# Designing a nanobody against polyketide synthase PksJ

The target is polyketide synthase PksJ from Cyanophyceae.

Target sequence, possibly a single domain: MSTEIPNDKKQPTLTEIQNWLVAYMTEMMEVDEDEIDLSVPFDEYGLDSSMAVALIADLEDWLGRDLDRTLIYDYPTLEKLAKQVSEP

Starting nanobody, numbered sequentially along the chain: QVQLQESGGGLVQPGGSLRLSCAASGFTISDYNMYWVRQAPEKGLEWVSTIRSKGGATYYKESVKGRFTVSRDNAKNTLYLQMNSLKPEDAAQYYCATFRPLEPGGIKFYRGQGTQVTVSS

Here is the predicted structure of the unmutated complex.
Amino acid sequence: MSTEIPNDKKQPTLTEIQNWLVAYMTEMMEVDEDEIDLSVPFDEYGLDSSMAVALIADLEDWLGRDLDRTLIYDYPTLEKLAKQVSEP
Amino acid sequence: QVQLQESGGGLVQPGGSLRLSCAASGFTISDYNMYWVRQAPEKGLEWVSTIRSKGGATYYKESVKGRFTVSRDNAKNTLYLQMNSLKPEDAAQYYCATFRPLEPGGIKFYRGQGTQVTVSS
Repeated sequence: MSTEIPNDKKQPTLTEIQNWLVAYMTEMMEVDEDEIDLSVPFDEYGLDSSMAVALIADLEDWLGRDLDRTLIYDYPTLEKLAKQVSEP
Repeated sequence: QVQLQESGGGLVQPGGSLRLSCAASGFTISDYNMYWVRQAPEKGLEWVSTIRSKGGATYYKESVKGRFTVSRDNAKNTLYLQMNSLKPEDAAQYYCATFRPLEPGGIKFYRGQGTQVTVSS
């Protein structure tokens, strides 16, 4: 069991991470919220490699911890990425 | 109250340059990642650039990499986008933007009113 305390922010739940990713997609990638499918790979929404790196960097800053820059390639959908980063 | 106010747009010829500014108030821009996004007629929003709060790392859409430079002046609480070698496809309304975390857990997207960039041959 983990006793890690988030940086100076409360660590988000899986649901909150999913909601963050949905907001990111709808506001940054020209994707309507109703058209987002958590199981569809990011690149099918037109995410290029530069934006993928930027997305992981943004997520890292929001979570307040370092993330592997390759995560989005290993976990290339909103649901997989959210699940992976929500795990201790 | 969070406000973002863009300026510096205008009409340029292909190959020309413009420098956009985004004056921020109601928050400190160095505490948040800042973004430039743009919208051409009959299109949705398109991400252009990010500058991180931590370390100031910058990211660019592939089609503008090498031509655009995002920066900020923390003392003036102002974000900039230097746009060089402008092309007709760069013509758009340009917005600066930020996400701000909400307690207990959410985000809110803020965007200014935008500034128009027109590129004509």

All structures and binding outcomes here are computational predictions, and none comes from an experiment.

## Candidate 1

What does R52E/K54E/I107V, spanning CDR2 and CDR3, do to the starting nanobody?

Predicted affinity falls sharply. Binder R52 originally lies against target A57 and forms salt bridges with E60 and D61. Binder K54 grazes D61, while I107 rests on target W20 and A23. The mutant cannot be placed reliably, plausibly because its new glutamates face an acidic patch, although no mutation is tested alone here. The starting design remains the current lead.

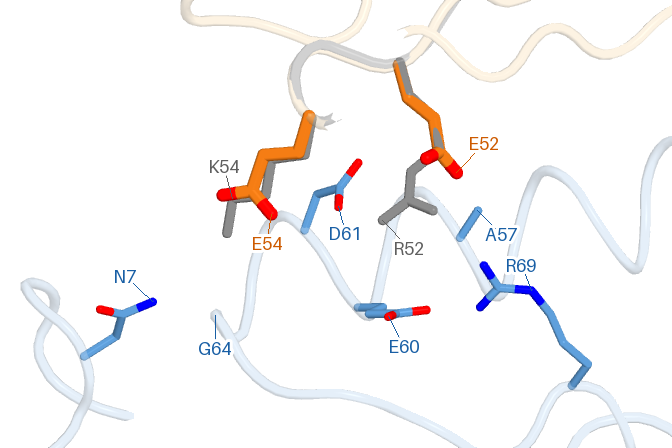
R52E and K54E are laid onto the earlier pose near target A57, E60, D61 and R69, with old side chains gray, new ones orange and target residues blue. Only one of the repeated predictions is pictured each time, with dashes for its possible hydrogen bonds; the discussion ignores those that don't recur across predictions.

## Candidate 2

How does the nanobody fare with N33D/I107T/F109A?

These mutations are predicted to be very damaging, and the current lead stays. In CDR1, N33 hydrogen-bonds to target D58 and D61, which an aspartate would probably repel. In CDR3, I107 covers target W20 and A23, and F109 covers target E27 and M28, so smaller replacements offer less nonpolar surface. No dependable pose emerges, and any of the changes could contribute.

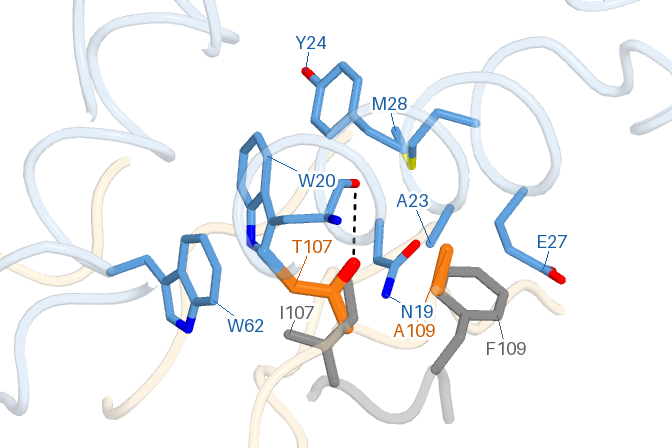
I107T and F109A appear with target W20, A23, E27 and M28.

## Candidate 3

What follows from S30R/Y35K in CDR1?

The modelled interaction gets stronger, and this candidate becomes the current lead. Binder Y35 lay against target M28 and D58 and hydrogen-bonded to D58. K35 keeps the M28 contact and makes a salt bridge with D58, while binder position 30 has no lasting contact before or after. The new charge pair is a plausible cause, but the mutations are not separated. Nearby, binder N33 trades its bond to target D61 for one to the A57 backbone, and binder R52 loses its D61 bridge.

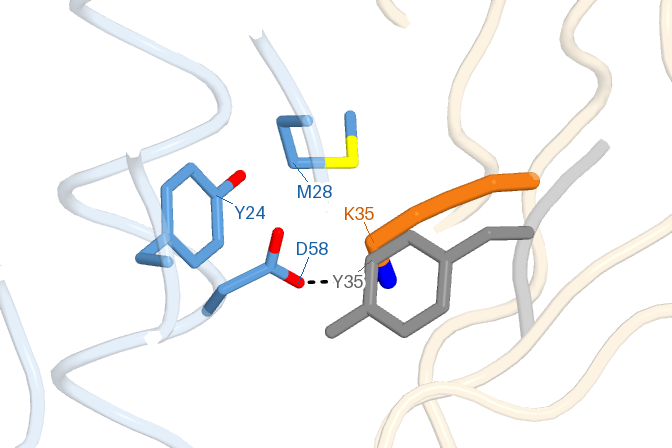
Y35K is shown beside target Y24, M28 and D58.

## Candidate 4

Does I107V in CDR3 make a difference by itself?

It is predicted to be tolerated, with binding about unchanged. The shorter valine still touches target W20 but no longer reaches A23, suggesting that the A23 contact is dispensable here. The current lead keeps I107.

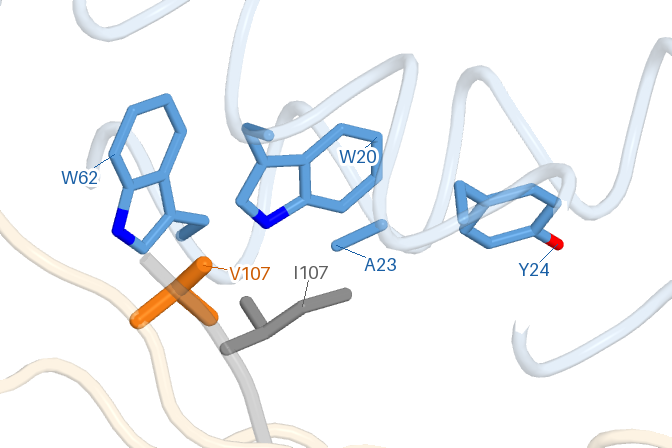
I107V is drawn with target W20, A23, Y24 and W62.

## Candidate 5

What happens when CDR3 receives F99L/F109H?

The pair is predicted to diminish binding and is not kept. Binder F99 contacts target Y24, E27 and M28, whereas leucine misses E27. Binder H109 adds a hydrogen bond to E27 but gives up the phenylalanine's contact with M28. Elsewhere, binder N33 and R52 regain target D61, N33 releases the A57 backbone, and binder P101 meets target W62. Broad nonpolar rings may suit this target helix better, though either mutation could account for the loss.

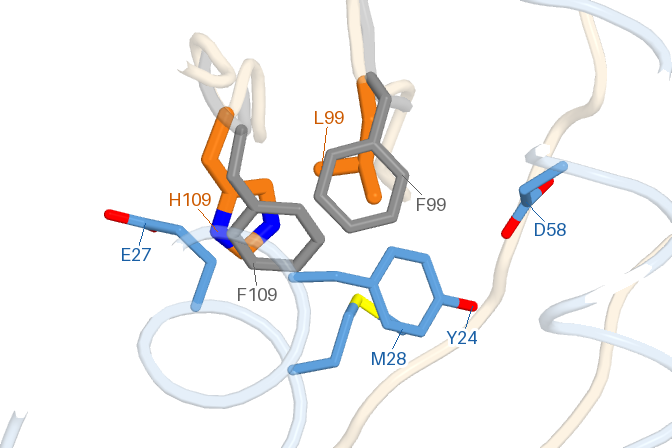
F99L and F109H appear near target Y24, E27 and M28.

## Candidate 6

How does K35W/T50V/Y59V, across CDR1 and CDR2, compare with the current lead?

The modelled interaction gets much weaker, with no reliable placement, so the lead stands. Tryptophan cannot reproduce binder K35's salt bridge to target D58 and may crowd the site. Binder T50 only skims target A54 and D58. Binder Y59 lies across target V53, A54 and A57 and hydrogen-bonds to R69, using a ring and hydroxyl that valine lacks. The individual costs remain unknown.

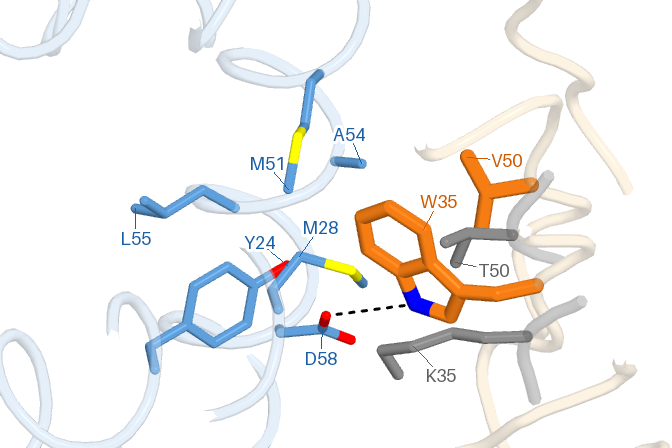
K35W and T50V are shown among target M28, M51, A54 and D58.

## Candidate 7

What is the effect of G105N in CDR3?

Predicted affinity rises, and N105 joins the current lead. The glycine only brushed target E16, W20 and W62. Asparagine settles against target P12 and E16 and hydrogen-bonds to E16, so its amide probably gives the loop an extra foothold. Binder N33 and R52 also recover their bonds to target D61, as N33 lets go of the A57 backbone.

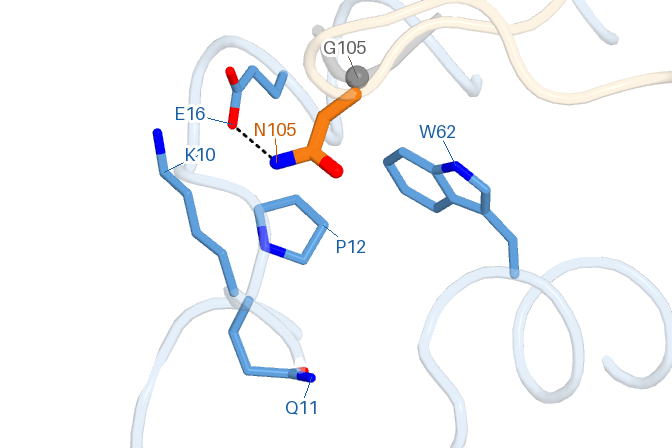
G105N is drawn with target P12, E16 and W62.

## Candidate 8

How does N33R in CDR1 affect binding?

It is predicted to diminish binding greatly, and the current lead retains N33. That asparagine hydrogen-bonds to target D58 and D61. Although arginine complements their charge, the mutant has no convincing pose. The site likely needs a compact polar group and cannot accommodate such a long side chain.

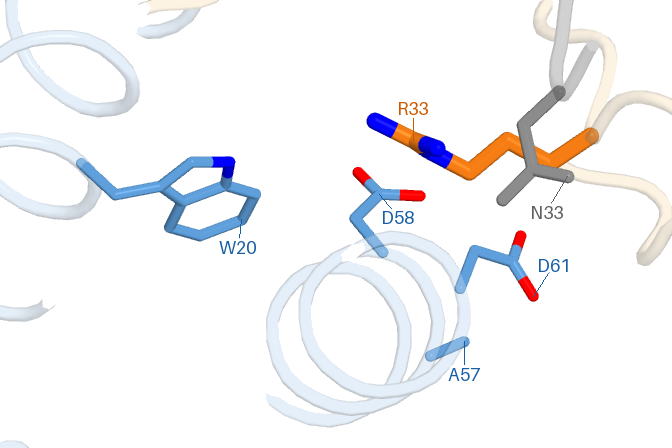
N33R appears beside target W20, A57, D58 and D61.

## Candidate 9

What comes of G106E in CDR3?

Predicted affinity falls, so G106 stays. The glycine lightly touches target W62, whereas glutamate finds no steady partner, and neighbouring binder N105 loses contact with target P12. Glycine may permit a loop shape that positions its neighbour well.

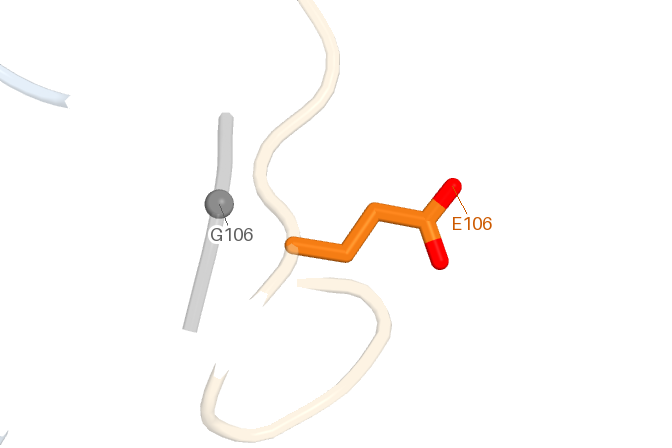
G106E is shown with no target residue close enough to draw.

## Candidate 10

What does K35H change in CDR1?

The modelled interaction gets weaker, and the current lead keeps K35. Histidine exchanges the salt bridge with target D58 for a hydrogen bond and touches target A54 instead of M28. Binder N33 moves from target D61 to the A57 backbone, binder R52 loses D61, and binder Y59 loses A54. A short, mostly neutral ring seems to fit this arrangement less well than lysine.

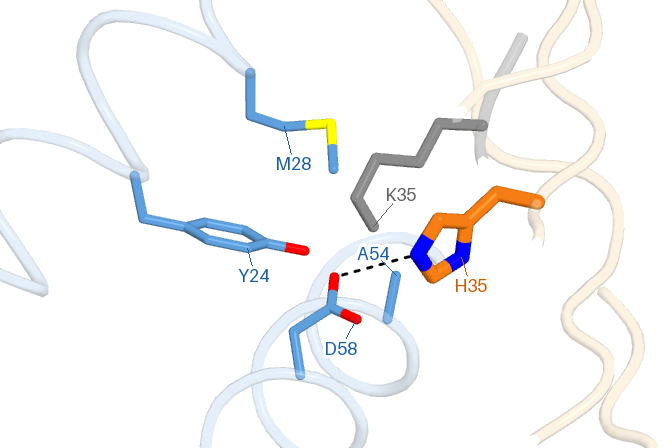
K35H is drawn among target Y24, M28, A54 and D58.

## Candidate 11

How does K35Y/P101E, in CDR1 and CDR3, perform?

It is predicted to be highly damaging and is dropped. Binder Y35 touches target M28 and D58, with a hydrogen bond replacing the D58 salt bridge. Binder P101 had no steady partner, while E101 pairs with target K9 and leans on W62. Framework W47 and E62 also gain contacts with target M28 and D48, respectively. The lost bridge may matter, but the contacts do not explain so large a fall.

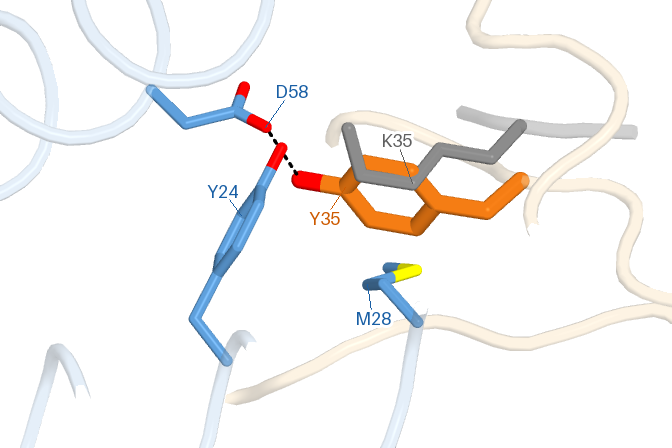
K35Y appears with target Y24, M28 and D58.

## Candidate 12

What about the combination K35Y/L102P?

Predicted affinity falls steeply, leaving the current lead in place. Binder Y35 again offers target D58 a hydrogen bond instead of a salt bridge. In CDR3, L102 had no stable contact, and proline just grazes target W62. The framework gains backbone-to-backbone bonds with target M28 and E30 but loses other contacts with E30 and S50. K35Y is a suspect, being shared with candidate 11, although proline could also constrain the loop.

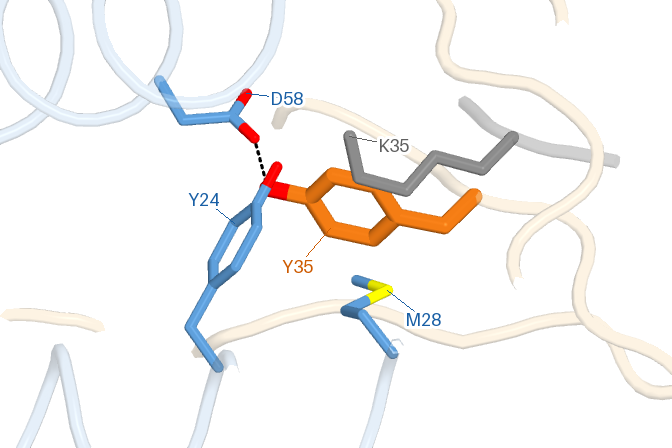
Target Y24, M28 and D58 are drawn around K35Y.

## Candidate 13

Where does K35Y/N105K/G106V stand against the current lead?

Its modelled interaction is far weaker, and it is not carried forward. Binder Y35 again forfeits the salt bridge to target D58. In CDR3, K105 loses the asparagine's hold on target P12 and E16 and merely brushes N19, while binder V106 loses the glycine's faint touch on target W62. Losses at separate sites may add up.

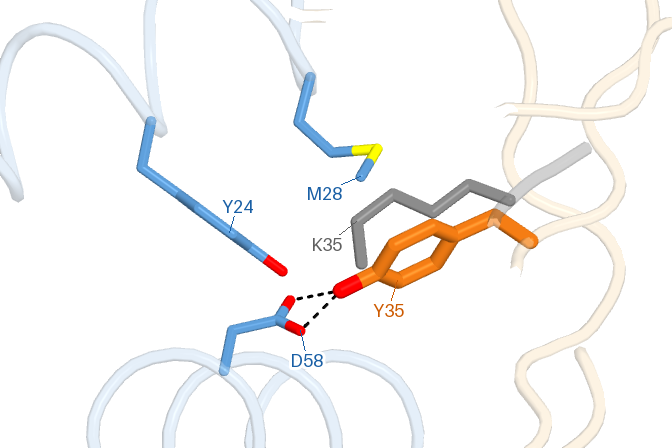
The close-up shows K35Y near target Y24, M28 and D58.

## Candidate 14

What does N105K do alone?

It is predicted to diminish binding, so the current lead is unchanged. Binder K105 still lies against target E16, but the hydrogen bond and the contact with target P12 disappear, and no salt bridge forms. In this pose, a well-placed amide appears more useful than a nearby opposite charge.

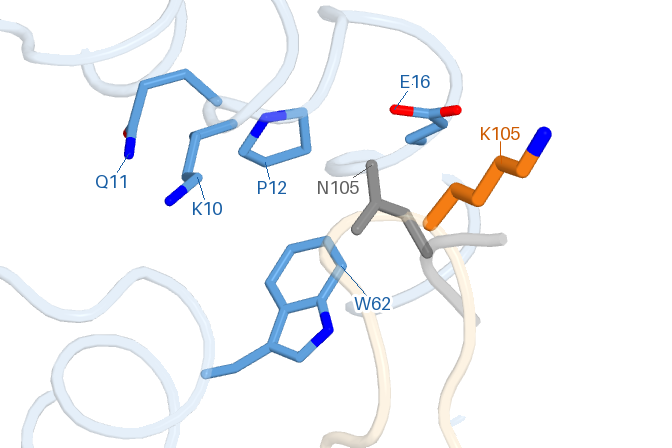
N105K is shown with target P12, E16 and W62.

## Candidate 15

How does binding respond to P101E/L102P in CDR3?

Predicted affinity falls, and the pair is set aside. Neither original residue holds the target steadily, nor does the new P102. Binder E101 gains a salt bridge to target K9 and both touches and hydrogen-bonds to W62. However, binder N105 loses target P12 and E16. Moving the proline may reshape the loop, gaining one attachment at the expense of another.

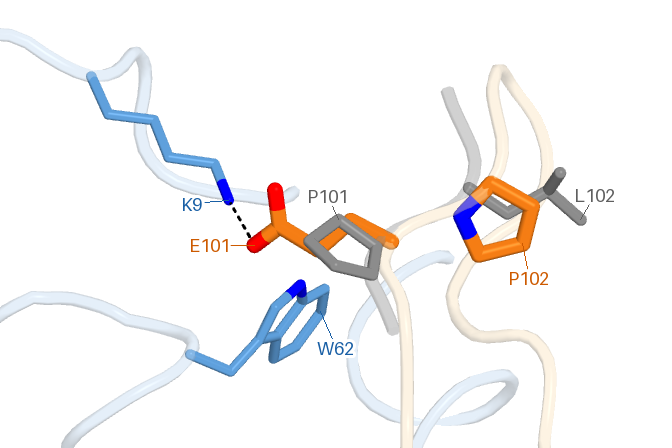
P101E and L102P appear beside target K9 and W62.

## Candidate 16

What is the outcome of G106D/F109Y in CDR3?

The pair is predicted to be damaging, and the current lead holds. Binder Y109 preserves the ring's contacts with target E27 and M28. Binder D106 has no steady partner, N105 loses target P12, and I107 loses target A23. The resemblance to G106E points toward the glycine replacement, without excluding a cost from the tyrosine.

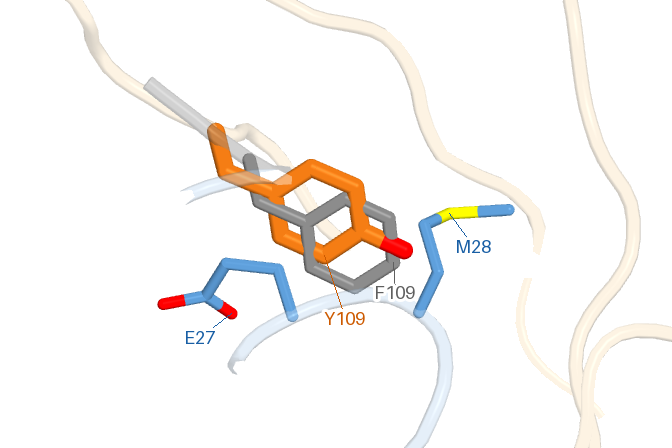
F109Y is drawn with target E27 and M28.

## Candidate 17

What happens with K35Y/P101E/N105K?

The combination is predicted to boost binding and becomes the current lead. The nanobody shifts on the target. Binder Y35 hydrogen-bonds to target D58 and rests against D58 and A54, leaving M28. Binder E101 touches and hydrogen-bonds to target W62, while K105 has no steady contact.

Elsewhere, framework K61 gains a salt bridge to target D48, binder T50 meets target V53, and binder N33 bonds to the target A57 backbone. Binder Y59 gives up A54 and A57, and binder L45 loses its backbone bond to target E30.

Both K35Y/P101E and N105K lower predicted affinity when applied separately to the same lead. One possible explanation is that releasing position 105 from target E16 allows a pose that suits Y35 and E101.

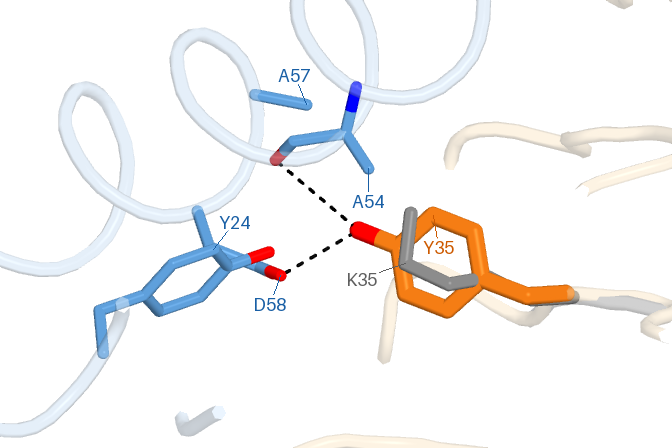
K35Y is shown near target Y24, A54, A57 and D58, with the old binder laid onto the new pose.

## Candidate 18

How does Y32M/Y59R/R100Q, with a mutation in each CDR, fare?

The modelled interaction gets far weaker, with no trustworthy pose, and the current lead stays. Binder Y32 and R100 have no steady target contact but may support the loops. Binder Y59 rests on target V53, a nonpolar partner that probably suits a ring better than a charged arginine. These possible costs cannot be separated.

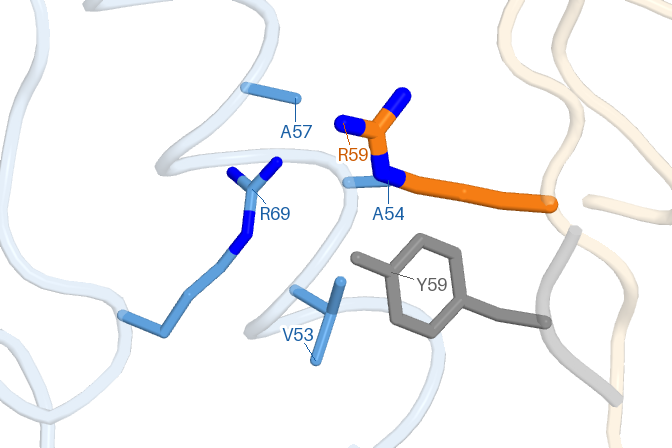
Y59R appears with target V53, A54, A57 and R69.

## The resulting design

Candidate 17 is the best overall, with predicted binding far stronger than at the start. Its net mutations are S30R/P101E/G105K, since position 35 has returned to tyrosine.

Final sequence: QVQLQESGGGLVQPGGSLRLSCAASGFTIRDYNMYWVRQAPEKGLEWVSTIRSKGGATYYKESVKGRFTVSRDNAKNTLYLQMNSLKPEDAAQYYCATFRELEPKGIKFYRGQGTQVTVSS

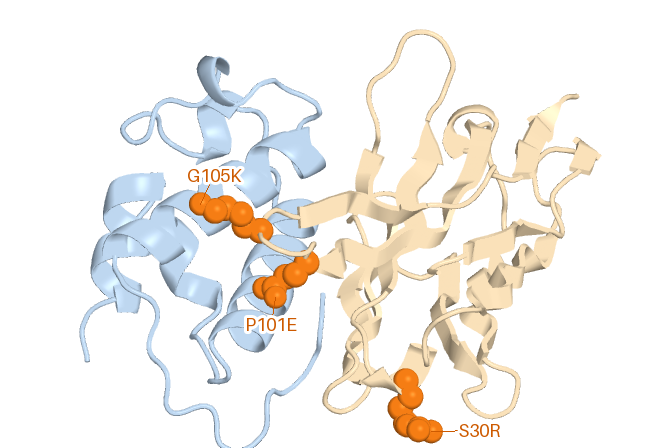
The whole final complex shows the target in pale blue and the binder in pale orange, with side chains that differ from the start as orange spheres.

## What this target wants from a binder

The predictions favor polar and basic partners for the target's acidic surface. A compact N33 on the binder bonds to target D58 and D61, and binder R52 bridges to E60 and D61. Binder K54, K61 and R111 pair with target D66, D48 and E30, respectively. Binder position 35 does best engaging D58, through lysine in the earlier pose or tyrosine in the shifted one.

They also favor nonpolar cover for the target's helices. Binder W47 lies over target M28, S50, M51 and A54, and binder Y59 meets target V53. Aromatic F99 and F109 and aliphatic I107 on the binder cover the target helix from W20 to M28, with valine tolerated at 107 in an earlier lead. CDR3 can gain a further hold through N105 on target E16 or, alongside Y35 and K105, through E101 on target W62.

The predictions argue against arginine at binder position 33, histidine at 35 and acidic replacements for G106. On evidence from combined mutations only, they also disfavor acids at 33, 52 and 54 and the loss of the large rings at 59, 99 and 109. Extra contacts alone do not ensure higher predicted affinity, and mutations that lower it separately can raise it together.